# A minibinder on the helices and loops of a SWIM-type domain

A phenylalanine sits on one helix of this target, a SWIM-type domain-containing protein from Pentapetalae, with polar residues and greasy side chains close by. A 90-residue minibinder was modelled with its beta strands laid across that helix and the neighbouring loops.

Target sequence: MESLPSSSSNHHNHHHHRYRRLTPTQPLADRIFRALSHHLLLLHRRDTTFYVLGATCNVYTVTISTTPSCSCPDRTTPCKHILFVLIRVLGVSIDDTCLYRRRLRPRHLQRLLNLPISTEVLATSEVREMFHQLFSQQPKRSSPVIIKVSL

Starting binder: MNKDNLNYAIKELKKFGFKIKWEYKLKDGNILVALKNNNIHVLVKQDEKKKVIEFFVIRGRKLFPFTDNLDEDYKEVLEKLLKKVKEEEQ

Here is the predicted structure of the unmutated complex.
């Protein structure tokens, strides 16, 4: 069990382990709840880029790389749109500490990106078709795309 | 006289085996609680402004919402929630 402690064992390596954050900060907890409770939908995925429809009908571009990013004006990372993609689209557990960090490990990222997309988070076929029409008409944009849904 | 209905919901979840992972009381009076039992999470939000309590049962990418009014004891909603939890334990 404790057969041979090394000369560095007295440096209390376990003390450093106790400083790891195992719970989200309060602002991150709020963003997790917003990511789950708001009516966010997936419009389209292209490689590592996810197009997310917000409750206000804005389209946000989320890129899931080792440093996830989003086109939304929220400077906080991860924002609720990134959290929505990680949790609802890619299946990251809500207690996974990668949600608390700015970077994802490359092997973990590869496994997440190979999962099939959950159909529960997809926008309707009508809304997705509208997005593709607008997206093809605006190959370069300086502002977010707004999708107007009519009855 | 109604007690804090969030405390009732948490008590019933703990009887089912859930443990609190974290809990926050916000300045606006809203309360956020996360609980876990094995690979199932329950997230609870008590929304004082809207006068509702929301529960989210989460297993992997599956999410099941349950909502009720804050002035209720949530018994029927909790029974439905716990039934869903039991189904998802498989």
């Amino acid at each position: 069990m404790e057969s041979l402690p090394s000369s560095s064992s007295n440096h209390h390596n376990h003390h450093h382990h106790r400083y790891r954050r195992l719970t989200p900060t309060q602002p991150l907890a709020d963003r997790i709840f917003r990511a789950l409770s708001h009516h966010l939908l997936l419009l389209h995925r292209r490689d590592t880029t996810f197009y997310v429809l917000g409750a206000t009908c804005n389209v946000y571009t989320v890129t899931i790389s080792t440093t996830p990013s989003c086109s939304c004006p929220d400077r906080t990372t991860p924002c609720k749109h990134i959290l929505f993609v990680l949790i609802r689209v890619l299946g990251v557990s809500i207690d996974d500490t990668c949600l608390y960090r700015r970077r994802l490990r490359p092997r973990h990222l590869q496994r997440l990106l190979n999962l099939p997309i959950s159909t529960e988070v997809l926008a309707t076929s009508e809304v997705r078709e509208m997005f593709h029409q607008l997206f093809s008409q605006q190959p370069k944009r300086s502002s977010p795309v707004i999708i107007k849904v009519s009855l | 006289m109604n007690k804090d209905n969030l405390n009732y919901a948490i008590k019933e979840l703990k009887k089912f085996g859930f443990k609190i992972k974290w809990e926050y009381k916000l300045k606006d009076g809203n309360i956020l609680v996360a609980l876990k039992n094995n690979n199932i999470h329950v997230l609870v939000k008590q929304d004082e402004k809207k006068k509702v309590i929301e529960f989210f049962v989460i297993r992997g990418r599956k999410l099941f919402p349950f909502t009720d009014n804050l002035d209720e004891d949530y018994k029927e909603v909790l029974e439905k929630l716990l039934k869903k939890v039991k189904e998802e334990e498989q």

Structures and outcomes here were all computed, with a model's interface score standing in for an experiment. A script chose the edits, and each mutant was compared with the parent, the best design up to that point.

## The V89 edge and the F33 helix

R61V changed a binder loop arginine that hydrogen-bonded to the backbone of target V89 and P116 and lay against L90, G91 and S118. The predicted loss was large, and the model could not place the mutant with confidence. Valine probably lacked both the reach and the donor groups for those backbone bonds.

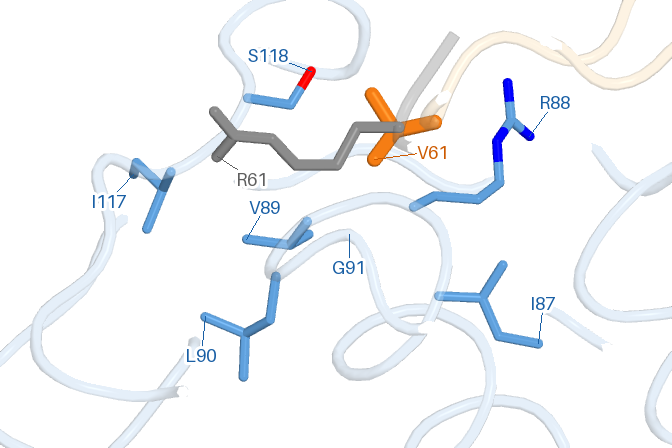
R61V near target V89, L90 and G91, with the old side chain in gray, the new one in orange and target residues in blue. These views use one predicted model apiece and draw its polar contacts as dashes; the text follows the consensus of the predictions, so the two can differ.

L32A shortened a leucine on the binder's second strand that rested on target D30 and F33. It was far inferior by the score, with no reliable pose. Alanine likely left too little side chain to cover the phenylalanine.

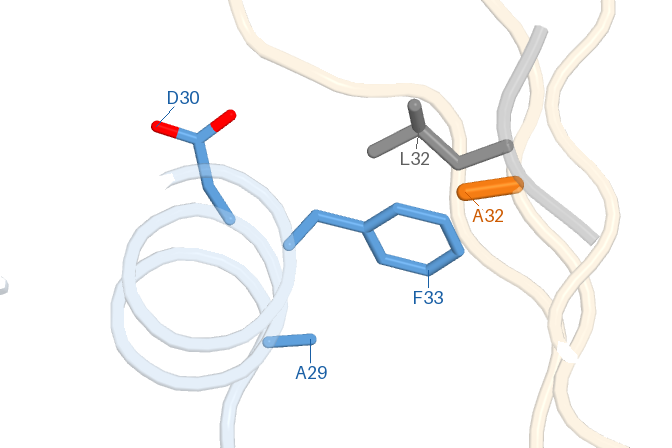
L32A beside target A29, D30 and F33.

R61Y put an aromatic ring in place of the arginine that bonded to the target's backbone. This mutant was much less likely to bind, by the model, and its placement was uncertain. Length and a hydroxyl apparently could not replace a flexible, positively charged side chain.

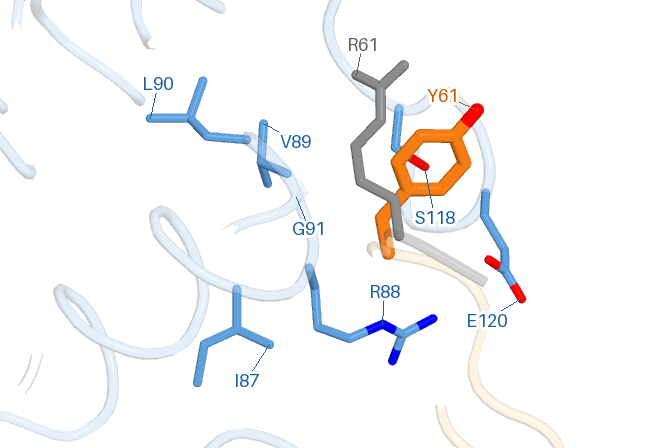
R61Y near target V89, L90 and G91.

R61K exchanged the same arginine for lysine, and the score was essentially unchanged. Lysine kept the bond to target P116 and the contacts with G91 and S118, though it let go of V89 and L90. A long, basic hydrogen-bond donor seemed to be what mattered. The parent kept its arginine.

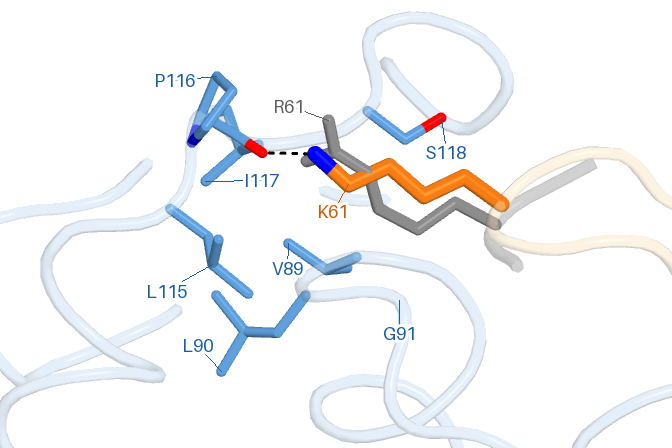
R61K near target G91, P116 and S118.

L43V trimmed a leucine on the binder's third strand that touched target F33 and I94. The edit was predicted to impair binding severely. Valine touched F33 and L36 but missed I94, and binder W22 lost F33. Despite new backbone bonds elsewhere, the shorter side chain probably failed to bridge helix and loop.

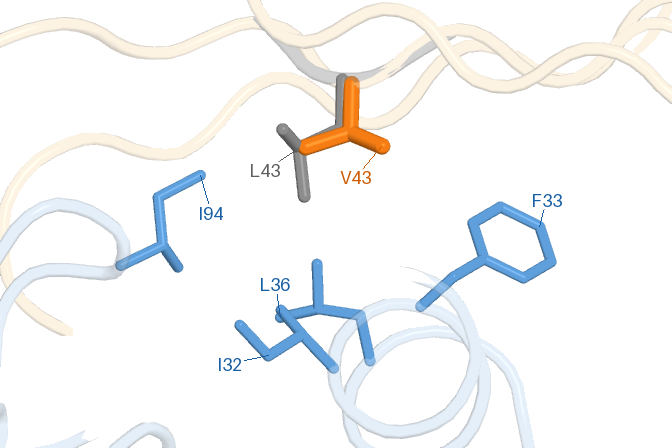
L43V among target I32, F33, L36 and I94.

K21L+H41R+L43F altered a binder lysine that grazed target T23, a histidine against I94, and the leucine between F33 and I94. The mutant was inferior by the score. Binder L21 reached target I94 and D95, R41 formed a salt bridge with D95, and F43 touched F33, L36 and I94. Meanwhile, binder W22 and L32 lost contacts. The larger residues may have displaced their neighbours, but no single edit could be blamed.

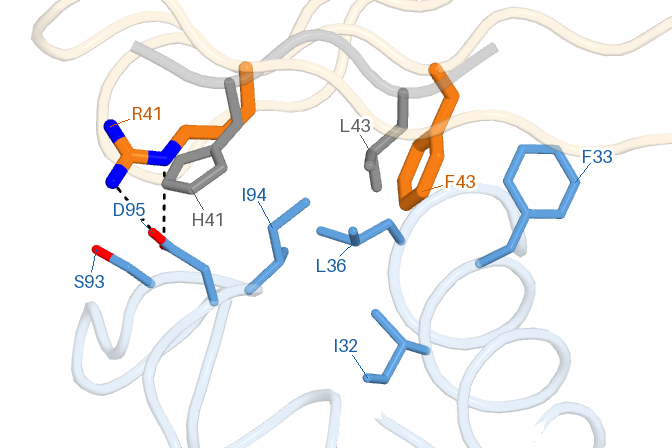
L43F and H41R near target F33, L36, I94 and D95.

## Beside R88 and E120

K62M replaced a lysine on the binder's fifth strand that only brushed target E120. A large predicted loss followed, with no dependable pose. Losing a positive charge near the glutamate may have mattered, but so faint a contact hardly explained the drop.

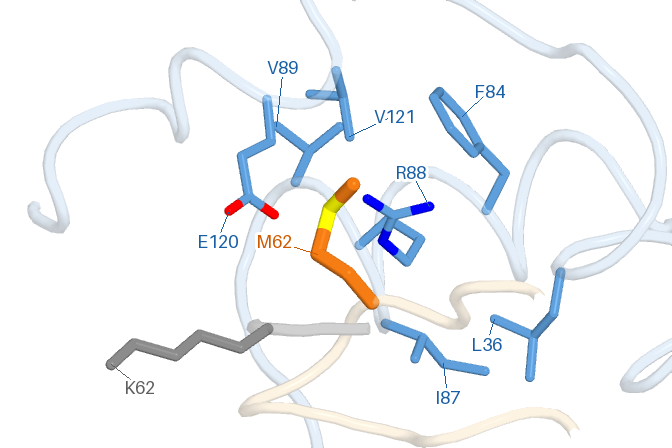
K62M laid onto the parent's pose, near target R88 and E120.

L63Y enlarged a binder leucine lying against target L36 and R88. The model rated the mutant far less likely to bind. Tyrosine kept both contacts and added hydrogen bonds with L36 and E120, but binder W22, L32 and R61 each lost a partner. The ring may have shifted the sheet at a cost the new bonds could not repay.

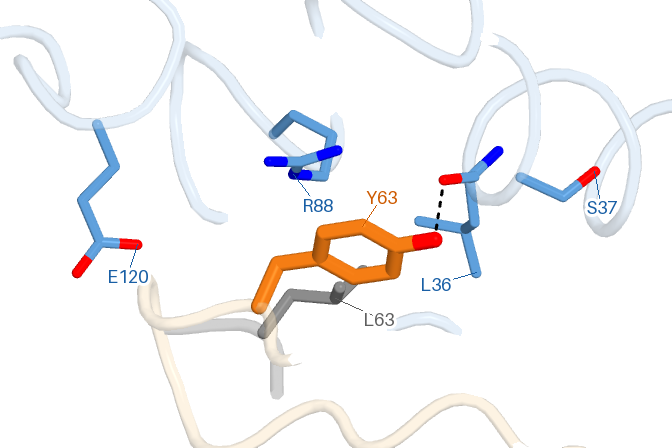
L63Y beside target L36, R88 and E120.

## From the I94 loop across to Q26

H41N swapped the binder histidine resting on target I94 for asparagine. It was predicted to impair binding sharply, and no trustworthy pose emerged. The contacts offered no clear reason.

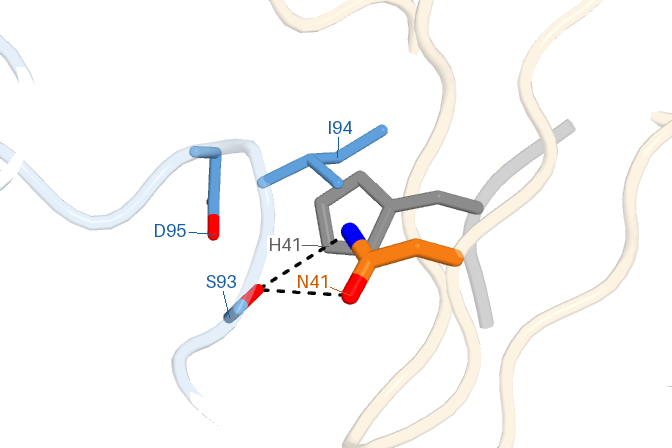
H41N beside target S93, I94 and D95.

L32F put a ring where the binder's leucine met target D30 and F33. The result was far inferior by the score, again without a settled pose. With alanine also disfavoured, this space seemed to suit a medium-sized aliphatic residue.

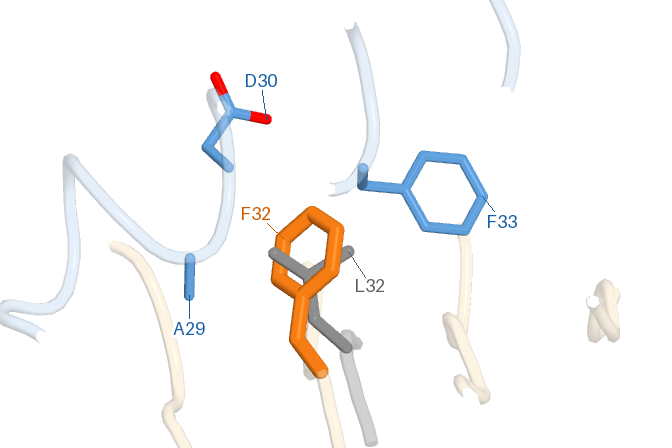
L32F beside target A29, D30 and F33.

Y24V+L32I+H41D changed that leucine, the histidine on target I94, and a first-strand tyrosine that bonded to the backbone of target P24 and touched T25, Q26 and A29. This was a predicted gain, and the mutant became the parent.

Binder V24 gave up the hydrogen bond but lay against target P24, Q26 and A29, while binder I32 covered A29 and F33. Binder D41 touched target S93 and bonded to the I94 backbone, despite the like charge of nearby D95. Binder K27 also gained a backbone bond to target Q26. Compact side chains may have seated the sheet better, though the credit could not be divided among the edits.

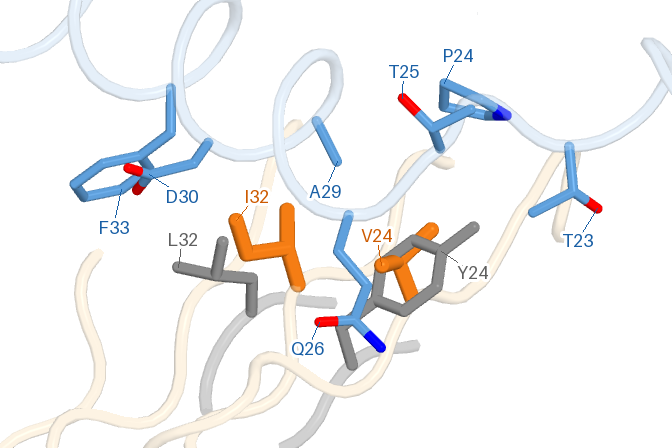
Y24V and L32I against target P24, Q26, A29 and F33.

K21L+I58E+K62V replaced binder residues that touched target D95, L36 and E120, respectively, in the new parent. The predicted loss was large. Binder L21 met target I94 and D95, but E58 and V62 made no lasting contact, and R61 slipped off R88 and S118. Trading a hydrophobic contact for an acid and removing lysines near acidic partners could each have contributed.

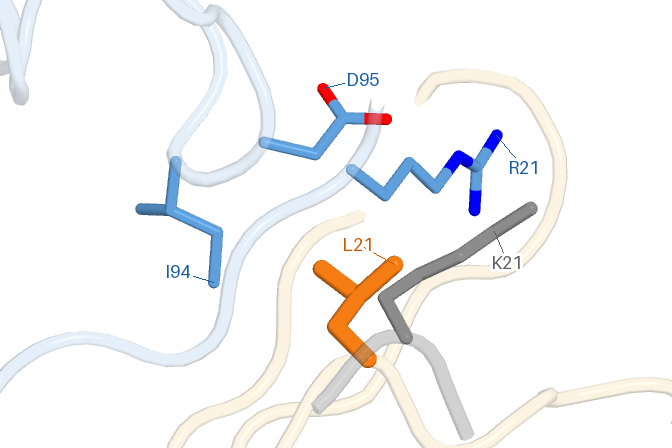
K21L near target I94 and D95.

L43A cut back the binder leucine now nestled among target I32, F33, L36 and I94. It was much less likely to bind, by the model, which found no convincing placement. As with valine, the likely cause was an underfilled hydrophobic centre.

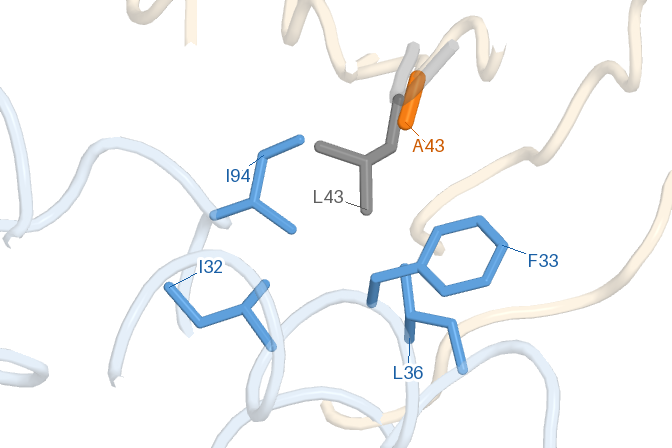
L43A laid onto the parent's pose, among target I32, F33, L36 and I94.

L26N made a polar residue of the first-strand leucine lying on target Q26 and D30. This edit was predicted to impair binding. Asparagine kept Q26 but lost D30, which binder I32 picked up, and binder K27 lost its backbone bond to Q26. Leucine's nonpolar bulk may have steadied this edge of the sheet.

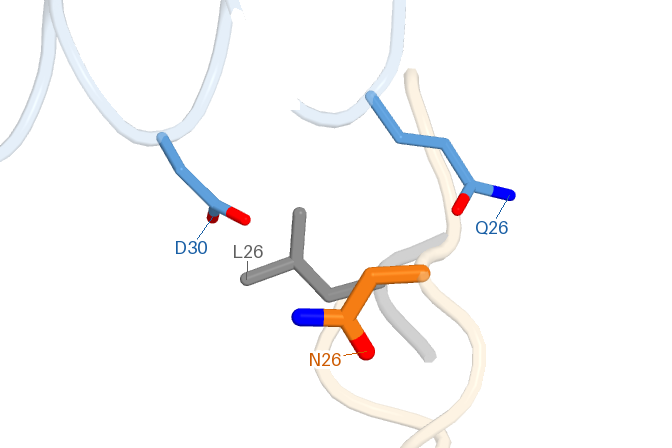
L26N beside target Q26 and D30.

D41E lengthened the binder aspartate that touched target S93 and bonded to the I94 backbone. The mutant was superior by the score and became the parent. Glutamate kept those contacts and added a hydrogen bond to S93, still close to D95. Binder W22 gained target I32, while binder I58 lost L36. The extra methylene probably gave the carboxylate better reach to the loop's hydrogen-bond donors.

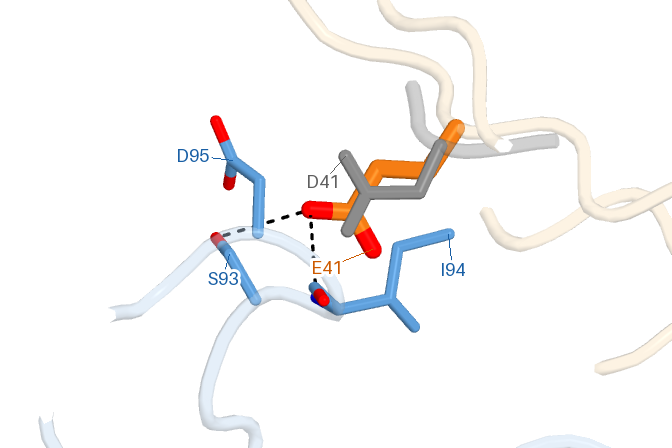
D41E beside target S93, I94 and D95.

I20L+K21L+A34Y changed a binder isoleucine with no stable target contact, the lysine on target D95, and an alanine against I94. The mutant was far inferior by the score. Binder L20 stayed clear of the target, L21 kept D95, and Y34 touched I94 and D95. Binder W22, however, lost target I32, D95 and its bond to the I94 backbone. Tyrosine may have crowded out the tryptophan, although it was never tested alone.

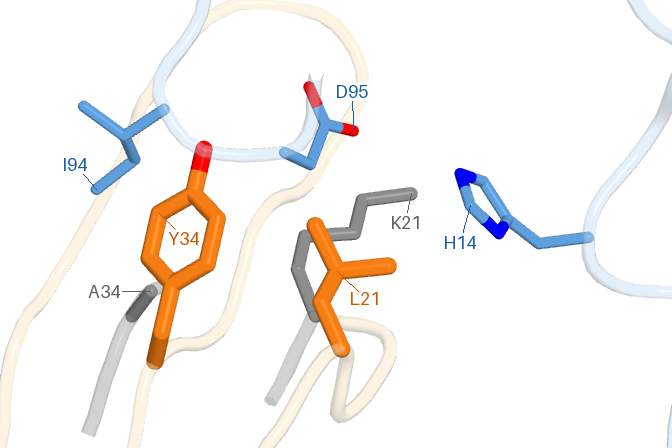
K21L and A34Y near target I94 and D95.

K25E+L26K+L43A altered a binder lysine whose backbone bonded to target Q26, the leucine resting on Q26, and the leucine among target I32, F33, L36 and I94. The outcome was a large predicted loss with no credible pose. L43A had done as much alone, so little could be learned about the charge changes.

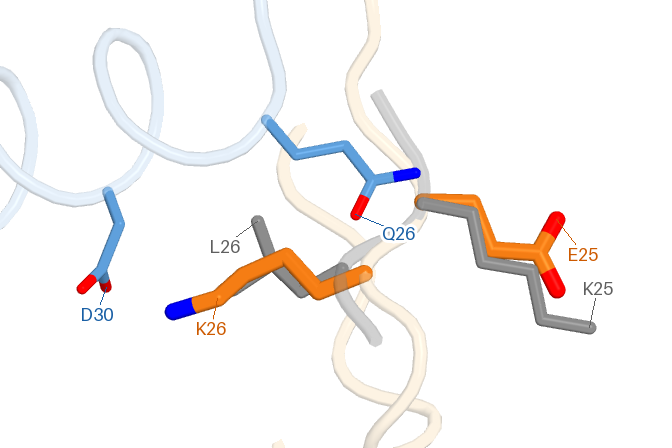
L26K and K25E laid onto the parent's pose, near target Q26 and D30.

## The whole interface

The best design was the D41E mutant, carrying Y24V+L32I+H41E relative to the start. It was far superior to the starting binder by the score, and its interface was predicted with confidence.

Final binder: MNKDNLNYAIKELKKFGFKIKWEVKLKDGNIIVALKNNNIEVLVKQDEKKKVIEFFVIRGRKLFPFTDNLDEDYKEVLEKLLKKVKEEEQ

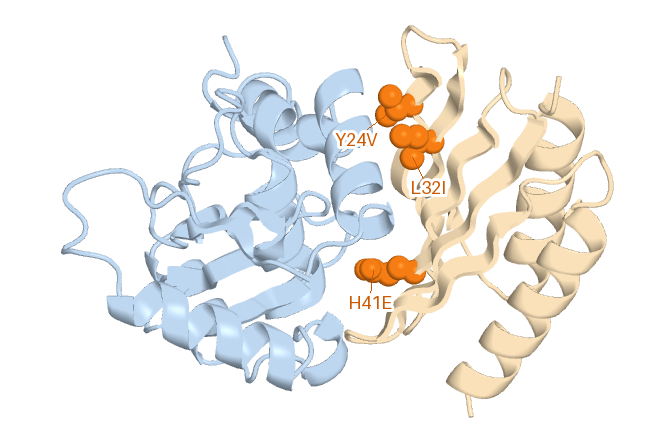
The final complex, with the target pale blue, the binder pale orange and side chains that differ from the start as orange spheres.

The predictions favoured medium-sized aliphatic residues around target F33. Binder position 43 did best with leucine, spanning helix and loop, and position 32 with leucine or isoleucine. Smaller residues fared badly at both positions, as did a ring at 32 or 63. Leucine was preferred to asparagine at binder 26, and valine at 24 was part of a favourable combination.

At the target's S93–D95 loop, the model favoured glutamate at binder 41, whose hydrogen bonds appeared to outweigh the nearby like charge. Binder W22 lay along the same loop, and keeping its neighbour A34 small looked prudent. Near target P116 and E120, the predictions favoured arginine or lysine at binder 61 and lysine at 62, and disfavoured the uncharged replacements tried. Every mutant carrying K21L lost ground, though that edit was never isolated. Added contacts alone were a poor guide, since several mutants gained them while established ones slipped away.